The target is a DUF882 domain-containing protein from Oscillospiraceae.

Target sequence: MVREYSLKNNGNEKIRENFCVFEFACKDGSDKILIDSYLVYLLQKVRNHFGKPIHITSAYRNKEYNKKIGGASFSQHINGKAADIIVKNVLPEDVAIYLESLVENEGGIGLYPNFVHIDTRSKRARWQNFGKEESVKGFYEKEYLNPTDAISVLIKKGIISDGEKWYSGIWTDADFKWLLRKVGTYLNNI

Starting nanobody, numbered sequentially along the chain: QVQLQESGGGLVQAGGSLRVSCAASGRTLSVSEFAWFRQAPGKEREFLAAMFAGDFEFYGDSVRGRFTISRDYAKNSVDLQLDGLRPEDTAVYYCAAIILSGFSVDPFFFDYWGQGTQVTVSS

Folding the sequences together gives this model.
Amino acid sequence: MVREYSLKNNGNEKIRENFCVFEFACKDGSDKILIDSYLVYLLQKVRNHFGKPIHITSAYRNKEYNKKIGGASFSQHINGKAADIIVKNVLPEDVAIYLESLVENEGGIGLYPNFVHIDTRSKRARWQNFGKEESVKGFYEKEYLNPTDAISVLIKKGIISDGEKWYSGIWTDADFKWLLRKVGTYLNNI
Amino acid sequence: QVQLQESGGGLVQAGGSLRVSCAASGRTLSVSEFAWFRQAPGKEREFLAAMFAGDFEFYGDSVRGRFTISRDYAKNSVDLQLDGLRPEDTAVYYCAAIILSGFSVDPFFFDYWGQGTQVTVSS
């Protein structure tokens, strides 16, 4: 349920154990704040799950401020239904994966290099933006590839060669050490 | 870039008062929050008070009613009035700022810090 708050009168009010009204204020300092209580419920779940402080980089935006910063005219931030968050010492992808498990078939989740956007819209939306906004299917824990598929990926990337040896599945300790060095070197160079 | 410099620390008797000041320079118009923290030896930094856009004041529970944050736009400073001081208020007092990224009470999220000013409260 979206409620209106006053920064001056309600700013110190706690909505949930770890979240006060002022944390959702528009960055221009205006007194009016809209906050969806369901959004704050989700943020408190994230806080409890990771056990780490959450920083809200942006939440409620009034229309004037949203336009000034180039936000979309139909942004969920204008309705008090969105927050851009950072969880202390937790990768944004891990935050997005947890949020996906909470909201499943509704809400908006956007993955950015340094933060996650979460909103309480009814129609499900999932995207990432690492310079270009792209729709994605969702944010799920990665499944492990079976060994054959994993080897195929490593060969395709040029990390290893000699598919006959690797597809055999019979590896020595020396093979394993060599593989670790190849993967580590590849990742260090990208 | 924002530079912060604290002043006004010193020795004061218990029950006394002191005013610490944080002079801010550089791109201070970009600052979304100014805050005061303190750190006693062997302890983590403790949030005391913050001021952000619209001159909203927020206080930590341990200092509510005793400390008062204010902003002096003419001097471009953020001050903390320390009243009813106790020996346990002895600490280095730090000014800090957040640029462009919202509001917090956790020192992890603050971008700029001053060098600190020592406040010592004698019993």
């Amino acid at each position: 349920m979206v409620r209106e708050y006053s920064l001056k009168n309600n700013g110190n009010e706690k909505i949930r154990e770890n979240f006060c009204v002022f944390e959702f204020a528009c960055k221009d300092g205006s007194d009016k704040i809209l906050i969806d209580s369901y959004l704050v419920y989700l943020l408190q779940k994230v806080r409890n799950h990771f056990g780490k402080p959450i920083h809200i980089t942006s939440a409620y935006r009034n229309k004037e401020y949203n336009k000034k910063i180039g936000g979309a005219s139909f942004s969920q931030h204008i309705n008090g239904k969105a927050a851009d968050i950072i969880v202390k010492n937790v990768l944004p992808e891990d935050v997005a994966i947890y949020l996906e498990s909470l909201v499943e078939n509704e809400g908006g989740i956007g993955l950015y290099p340094n933060f996650v956007h979460i909103d309480t819209r009814s129609k499900r939306a999932r995207w990432q933006n690492f310079g270009k906004e792209e729709s994605v299917k969702g944010f799920y824990e990665k499944e492990y590839l079976n060994p054959t598929d994993a080897i195929s990926v490593l060969i395709k990337k040029g990390i290893i060669s000699d598919g006959e040896k690797w597809y055999s599945g019979i590896w020595t300790d020396a093979d394993f050490k060599w593989l670790l060095r190849k993967v580590g070197t590849y990742l260090n160079n990208i | 870039q924002v530079q912060l410099q604290e002043s006004g620390g010193g020795l004061v008797q218990a029950g006394g008062s002191l005013r610490v000041s944080c002079a801010a320079s550089g791109r201070t118009l970009s600052v979304s929050e100014f805050a005061w923290f303190r750190q006693a030896p062997g302890k983590e930094r403790e949030f005391l008070a913050a001021m952000f856009a619209g001159d909203f004041e927020f206080y930590g529970d341990s200092v509510r009613g005793r400390f008062t944050i204010s902003r002096d736009y003419a001097k471009n400073s953020v001050d903390l009035q320390l009243d009813g001081l106790r020996p346990e208020d002895t600490a280095v007092y730090y000014c800090a700022a957040i640029i462009l990224s919202g509001f917090s009470v956790d020192p992890f999220f603050f971008d700029y810090w001053g060098q600190g000013t020592q406040v010592t409260v004698s019993s």

All structures and effects on binding described here are computational predictions, not laboratory measurements.

We begin by mutating the binder's Phe52 to Tyr, Gly102 to Leu and Phe109 to Tyr. This variant ranks far lower than the starting design, our reference, and has no reliable pose. In the reference, Phe52 in CDR2 rests on the target's Leu7 and Phe22, while Phe109 in CDR3 meets its Pro53, Ile54, His55, Ile86 and Lys88. Hydroxyl groups may suit these largely nonpolar contacts poorly.

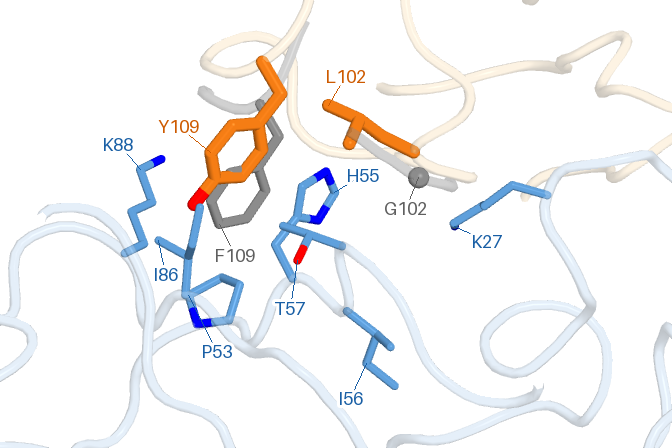
Phe109 to Tyr and Gly102 to Leu near target Lys27, His55 and Ile86, with old side chains gray, new ones orange and target residues blue. Each close-up shows one of several predicted models, with close polar atoms joined by dashes; some don't hold up in repeat predictions, and the text doesn't count them.

Next, Phe52 to Glu, Phe56 to Lys and Gly102 to Asp also rank far lower, with no dependable pose. Both rings originally cover the target's Leu7 and Phe22, a greasy patch where charges are probably costly.

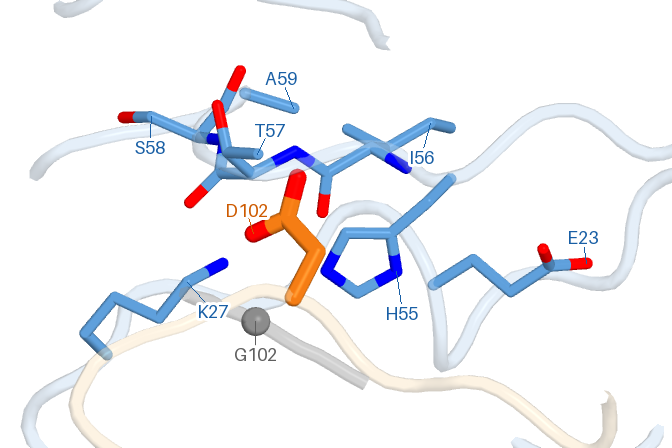
Gly102 to Asp, overlaid on the reference pose, near target Lys27, His55 and Thr57.

Within CDR3, Ser101 to Ala, Asp106 to Leu and Phe108 to Trp give a far lower rank and an uncertain placement. Leucine cannot reproduce the salt bridge from Asp106 to the target's Lys88, which is one possible cause.

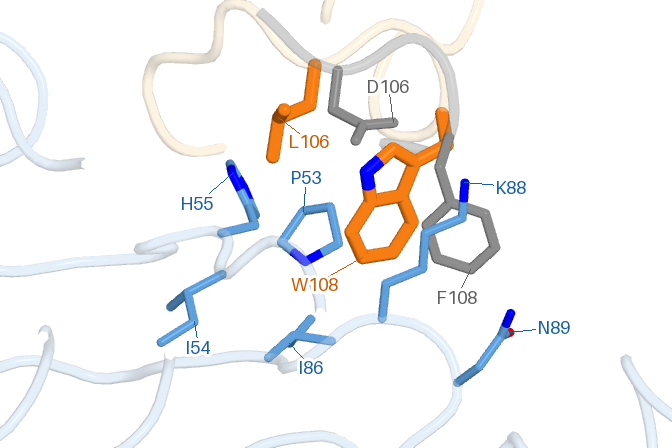
Phe108 to Trp and Asp106 to Leu beside target Pro53, Lys88 and Asn89.

With Ser101 to Arg, Gly102 to Ala and Phe109 to Met, the design ranks far lower and again lacks a trustworthy pose. Ser101 hydrogen-bonds through its backbone to the target's His55, where a long arginine may be awkward. Methionine also gives up the flat ring at 109.

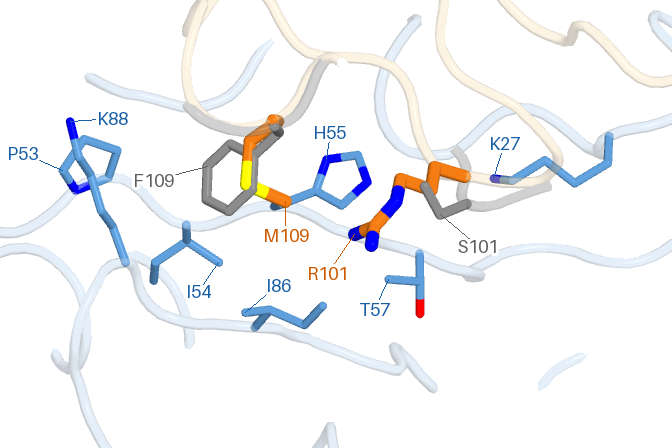
Phe109 to Met and Ser101 to Arg, overlaid on the reference pose, near target Lys27, His55 and Ile86.

The variant combining Phe56 to Tyr, Gly102 to Pro and Phe109 to Trp ranks far lower, its pose unresolved. Gly102 only grazes the target's Lys27 and the strand from His55 to Thr57, yet every variant replacing it has lost. The loop may need glycine's small size or flexibility, though other mutations always accompany it.

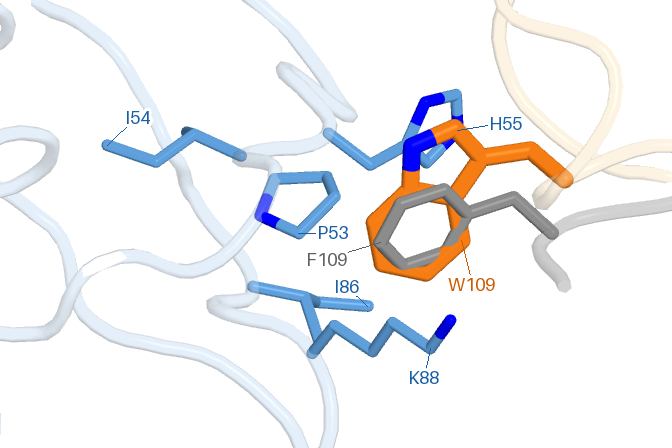
Phe109 to Trp among target Pro53, His55, Ile86 and Lys88.

In CDR2, Phe52 to Asn, Phe56 to Val and Phe58 to Asp send the rank far lower, with no convincing pose. All three rings lean on the target's Phe22, and Phe58 also reaches its Asn12 and Cys20. Smaller or polar replacements presumably leave that surface poorly covered.

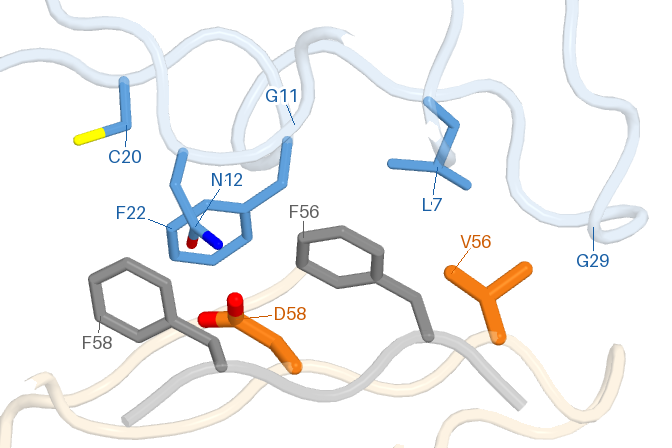
Phe56 to Val and Phe58 to Asp near target Leu7, Asn12 and Phe22.

Now take Gly54 to Lys, Ser101 to Pro and Phe108 to Trp. This variant ranks higher and becomes the reference. Pro101 keeps the backbone hydrogen bond to the target's His55, adds contact with its Lys27, and may stiffen the loop. Trp108 still lies against the target's Lys88 and Asn89, and now hydrogen-bonds to Asn89. Lys54 makes no lasting contact. We cannot divide the credit, and Trp108 has already appeared in a losing combination.

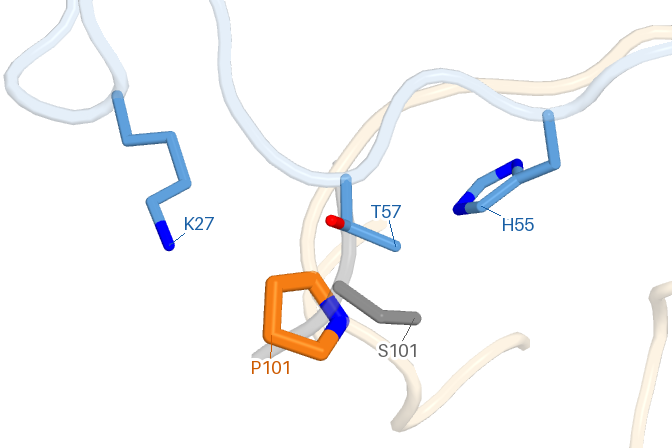
Ser101 to Pro beside target Lys27, His55 and Thr57.

From this reference, Phe52 to Leu, Phe56 to Leu and Phe103 to Asn rank far lower. Leu52 is out of steady contact, and Leu56 keeps the target's Leu7 but loses its Phe22. Asn103 hydrogen-bonds to the backbone of that Phe22 but drops the backbone bond to the target's His55. New polar contacts apparently do not replace what the rings supply.

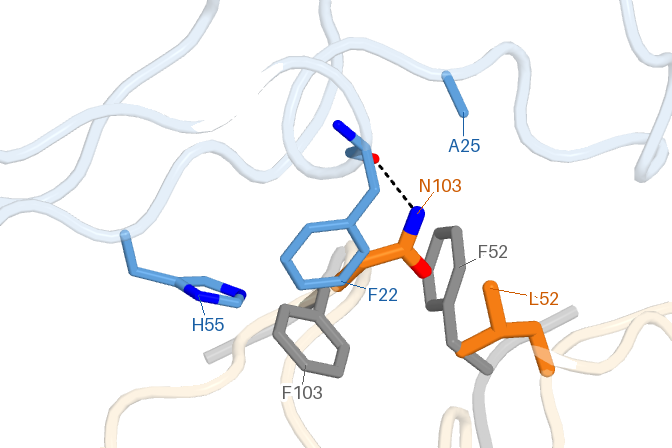
Phe103 to Asn and Phe52 to Leu near target Phe22, Ala25 and His55.

Mutating Ile98 to Ala, Phe103 to Trp and Asp106 to Leu yields a lower rank. The pose shifts, and Trp103 lies on the target's Leu7, Ala25, Lys27 and Gly29 instead of Phe22. Ala98 loses a faint contact with the target's His55, both backbone bonds to that histidine disappear, and so does the salt bridge to its Lys88. A new bridge from binder Asp61 to target Lys14 does not seem to compensate.

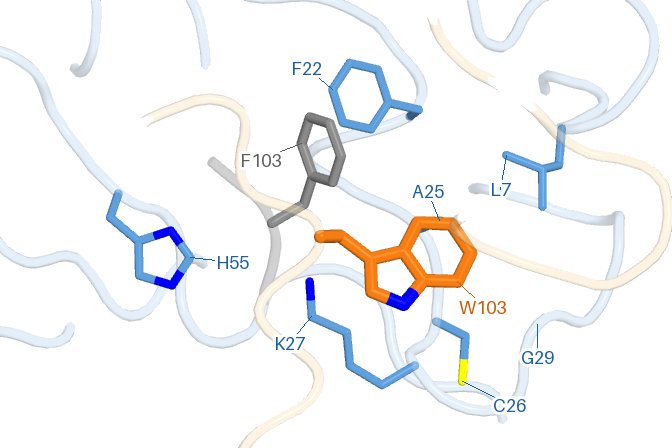
Phe103 to Trp among target Leu7, Phe22, Ala25 and Lys27.

Phe56 to Leu, Phe58 to Lys and Pro101 to Gly together rank far lower. Leu56 retains the target's Leu7 but not Gly11 or Phe22. Gly101 keeps its backbone bond but loses the target's Lys27. Although Lys58 hydrogen-bonds to the target's Asn12, reduced packing and a looser loop plausibly matter more.

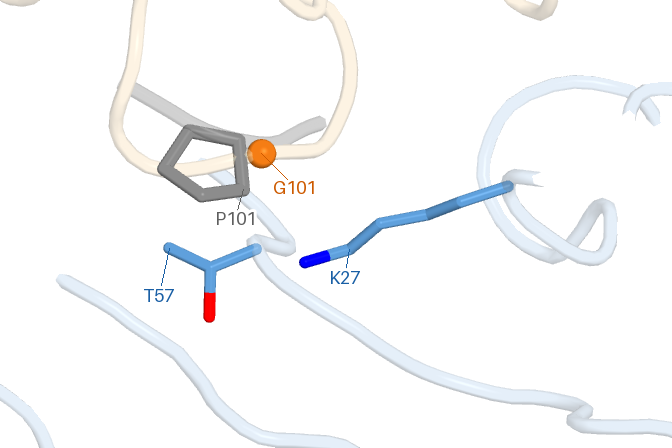
Pro101 to Gly near target Lys27 and Thr57.

For Phe56 to Trp, Leu100 to Arg and Pro101 to Ile, the rank is far lower and no pose is well supported. In the reference, Leu100 sits against the target's His55, Thr57 and Ile86, a strand surface that may not welcome a long, charged side chain.

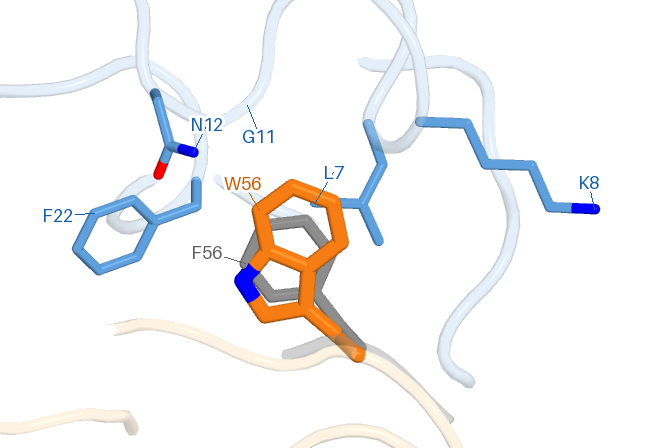
Phe56 to Trp near target Leu7, Gly11 and Phe22.

Then come Ala53 to Leu, Phe58 to Tyr and Val105 to Thr. The variant ranks far higher and takes over as the reference. Where Ala53 only brushes the target's Gly29, leucine reaches Leu7, Lys27 and Gly29, extending the nonpolar contact of CDR2. Tyr58 stays on the target's Phe22 but leaves Asn12, and position 105 has no stable contact before or after. Leu53 is the likeliest contributor, though it is not tested alone.

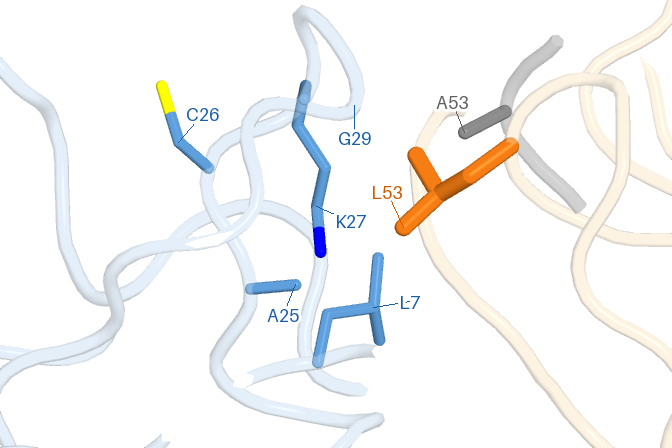
Ala53 to Leu beside target Leu7, Lys27 and Gly29.

Applied to this design, Leu53 to Phe, Phe56 to Ile and Ile98 to Phe rank far lower, leaving the pose in doubt. Rings may be too bulky where Leu53 meets the target's Leu7 and Ile98 meets its His55, and position 56 loses its own ring.

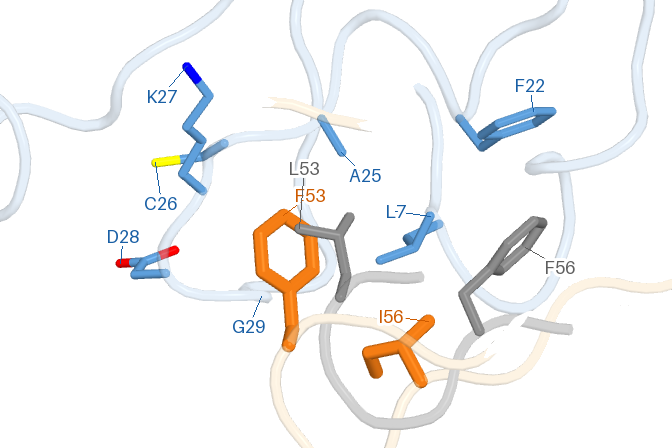
Leu53 to Phe and Phe56 to Ile near target Leu7, Phe22 and Lys27.

Three conservative mutations, Phe56 to Tyr, Phe103 to Tyr and Ser104 to Thr, rank far lower. Tyr56 keeps its packing and adds hydrogen bonds to the target's Asn12, while Thr104 settles against its His55. Tyr103, however, loses the backbone bond to that histidine. The contacts do not fully explain so large a drop.

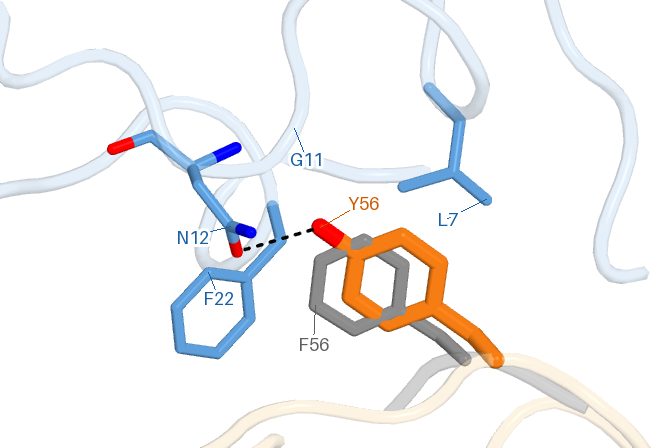
Phe56 to Tyr beside target Leu7, Gly11, Asn12 and Phe22.

With Leu100 to Thr, Phe103 to Tyr and Trp108 to Phe, the design ranks far lower. Thr100 merely skims the target's His55, giving up Thr57 and Ile86, and Phe108 cannot keep the hydrogen bond to its Asn89. Here Tyr103 retains its backbone bond, so losing that bond cannot explain both Tyr103 variants.

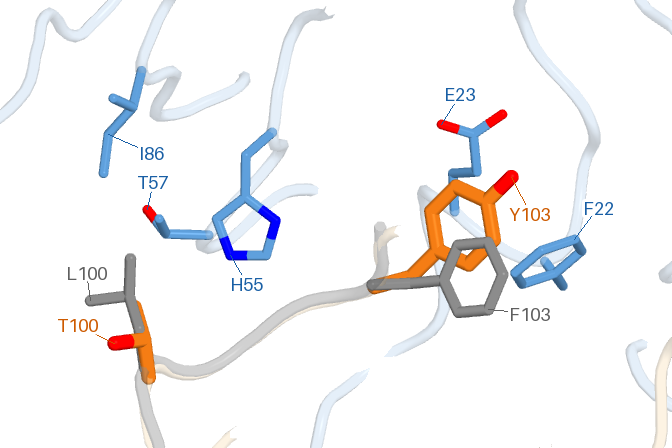
Phe103 to Tyr and Leu100 to Thr near target Phe22, His55 and Ile86.

Ile98 to Val, Pro101 to Arg and Ser104 to Arg rank far lower, without a credible pose. All three positions border the target's His55, where two arginines could crowd the loop and be repelled by the target's nearby Lys27.

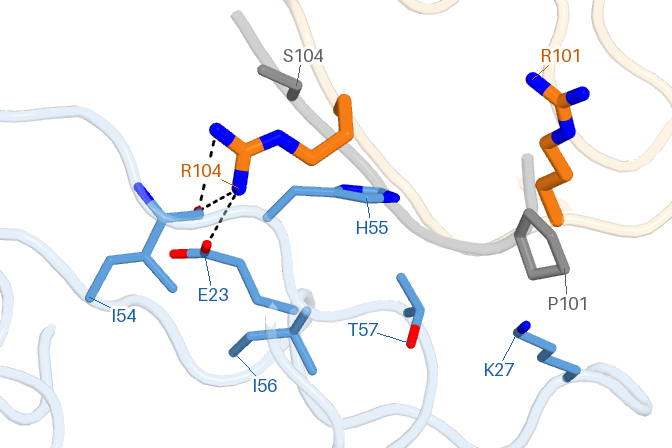
Pro101 to Arg and Ser104 to Arg near target Glu23, Lys27 and His55.

The best design therefore carries Leu53, Lys54, Tyr58, Pro101, Thr105 and Trp108. It ranks far higher than the start, and its predicted interface is confident.

Final sequence: QVQLQESGGGLVQAGGSLRVSCAASGRTLSVSEFAWFRQAPGKEREFLAAMFLKDFEYYGDSVRGRFTISRDYAKNSVDLQLDGLRPEDTAVYYCAAIILPGFSTDPWFFDYWGQGTQVTVSS

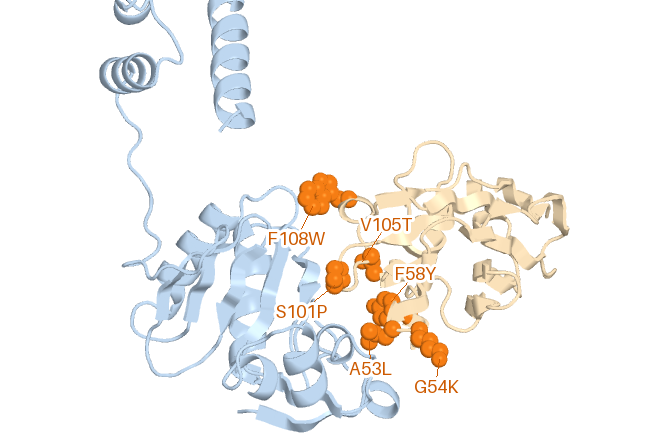
The final complex, with the target pale blue, the binder pale orange and the mutated side chains as orange spheres.

So what does this target want? Over its Leu7 and Phe22, the predictions favor aromatic cover from the binder's Phe52, Phe56, Tyr58 and Phe103, with Leu53 extending toward its Lys27 and Gly29. Around its His55 and Ile86, they favor the binder's nonpolar Ile98, Leu100 and Phe109, with Pro101 and Phe103 making backbone hydrogen bonds to the histidine and glycine kept at 102. At its Lys88 and Asn89, they favor a salt bridge from Asp106 and a hydrogen-bonding ring at Trp108.

They disfavor charges on the nonpolar patches, arginines beside the target's His55, and even close substitutes for the binder's Phe56, Phe103 and Phe109. Because mutations always come in threes, each of these preferences remains an inference.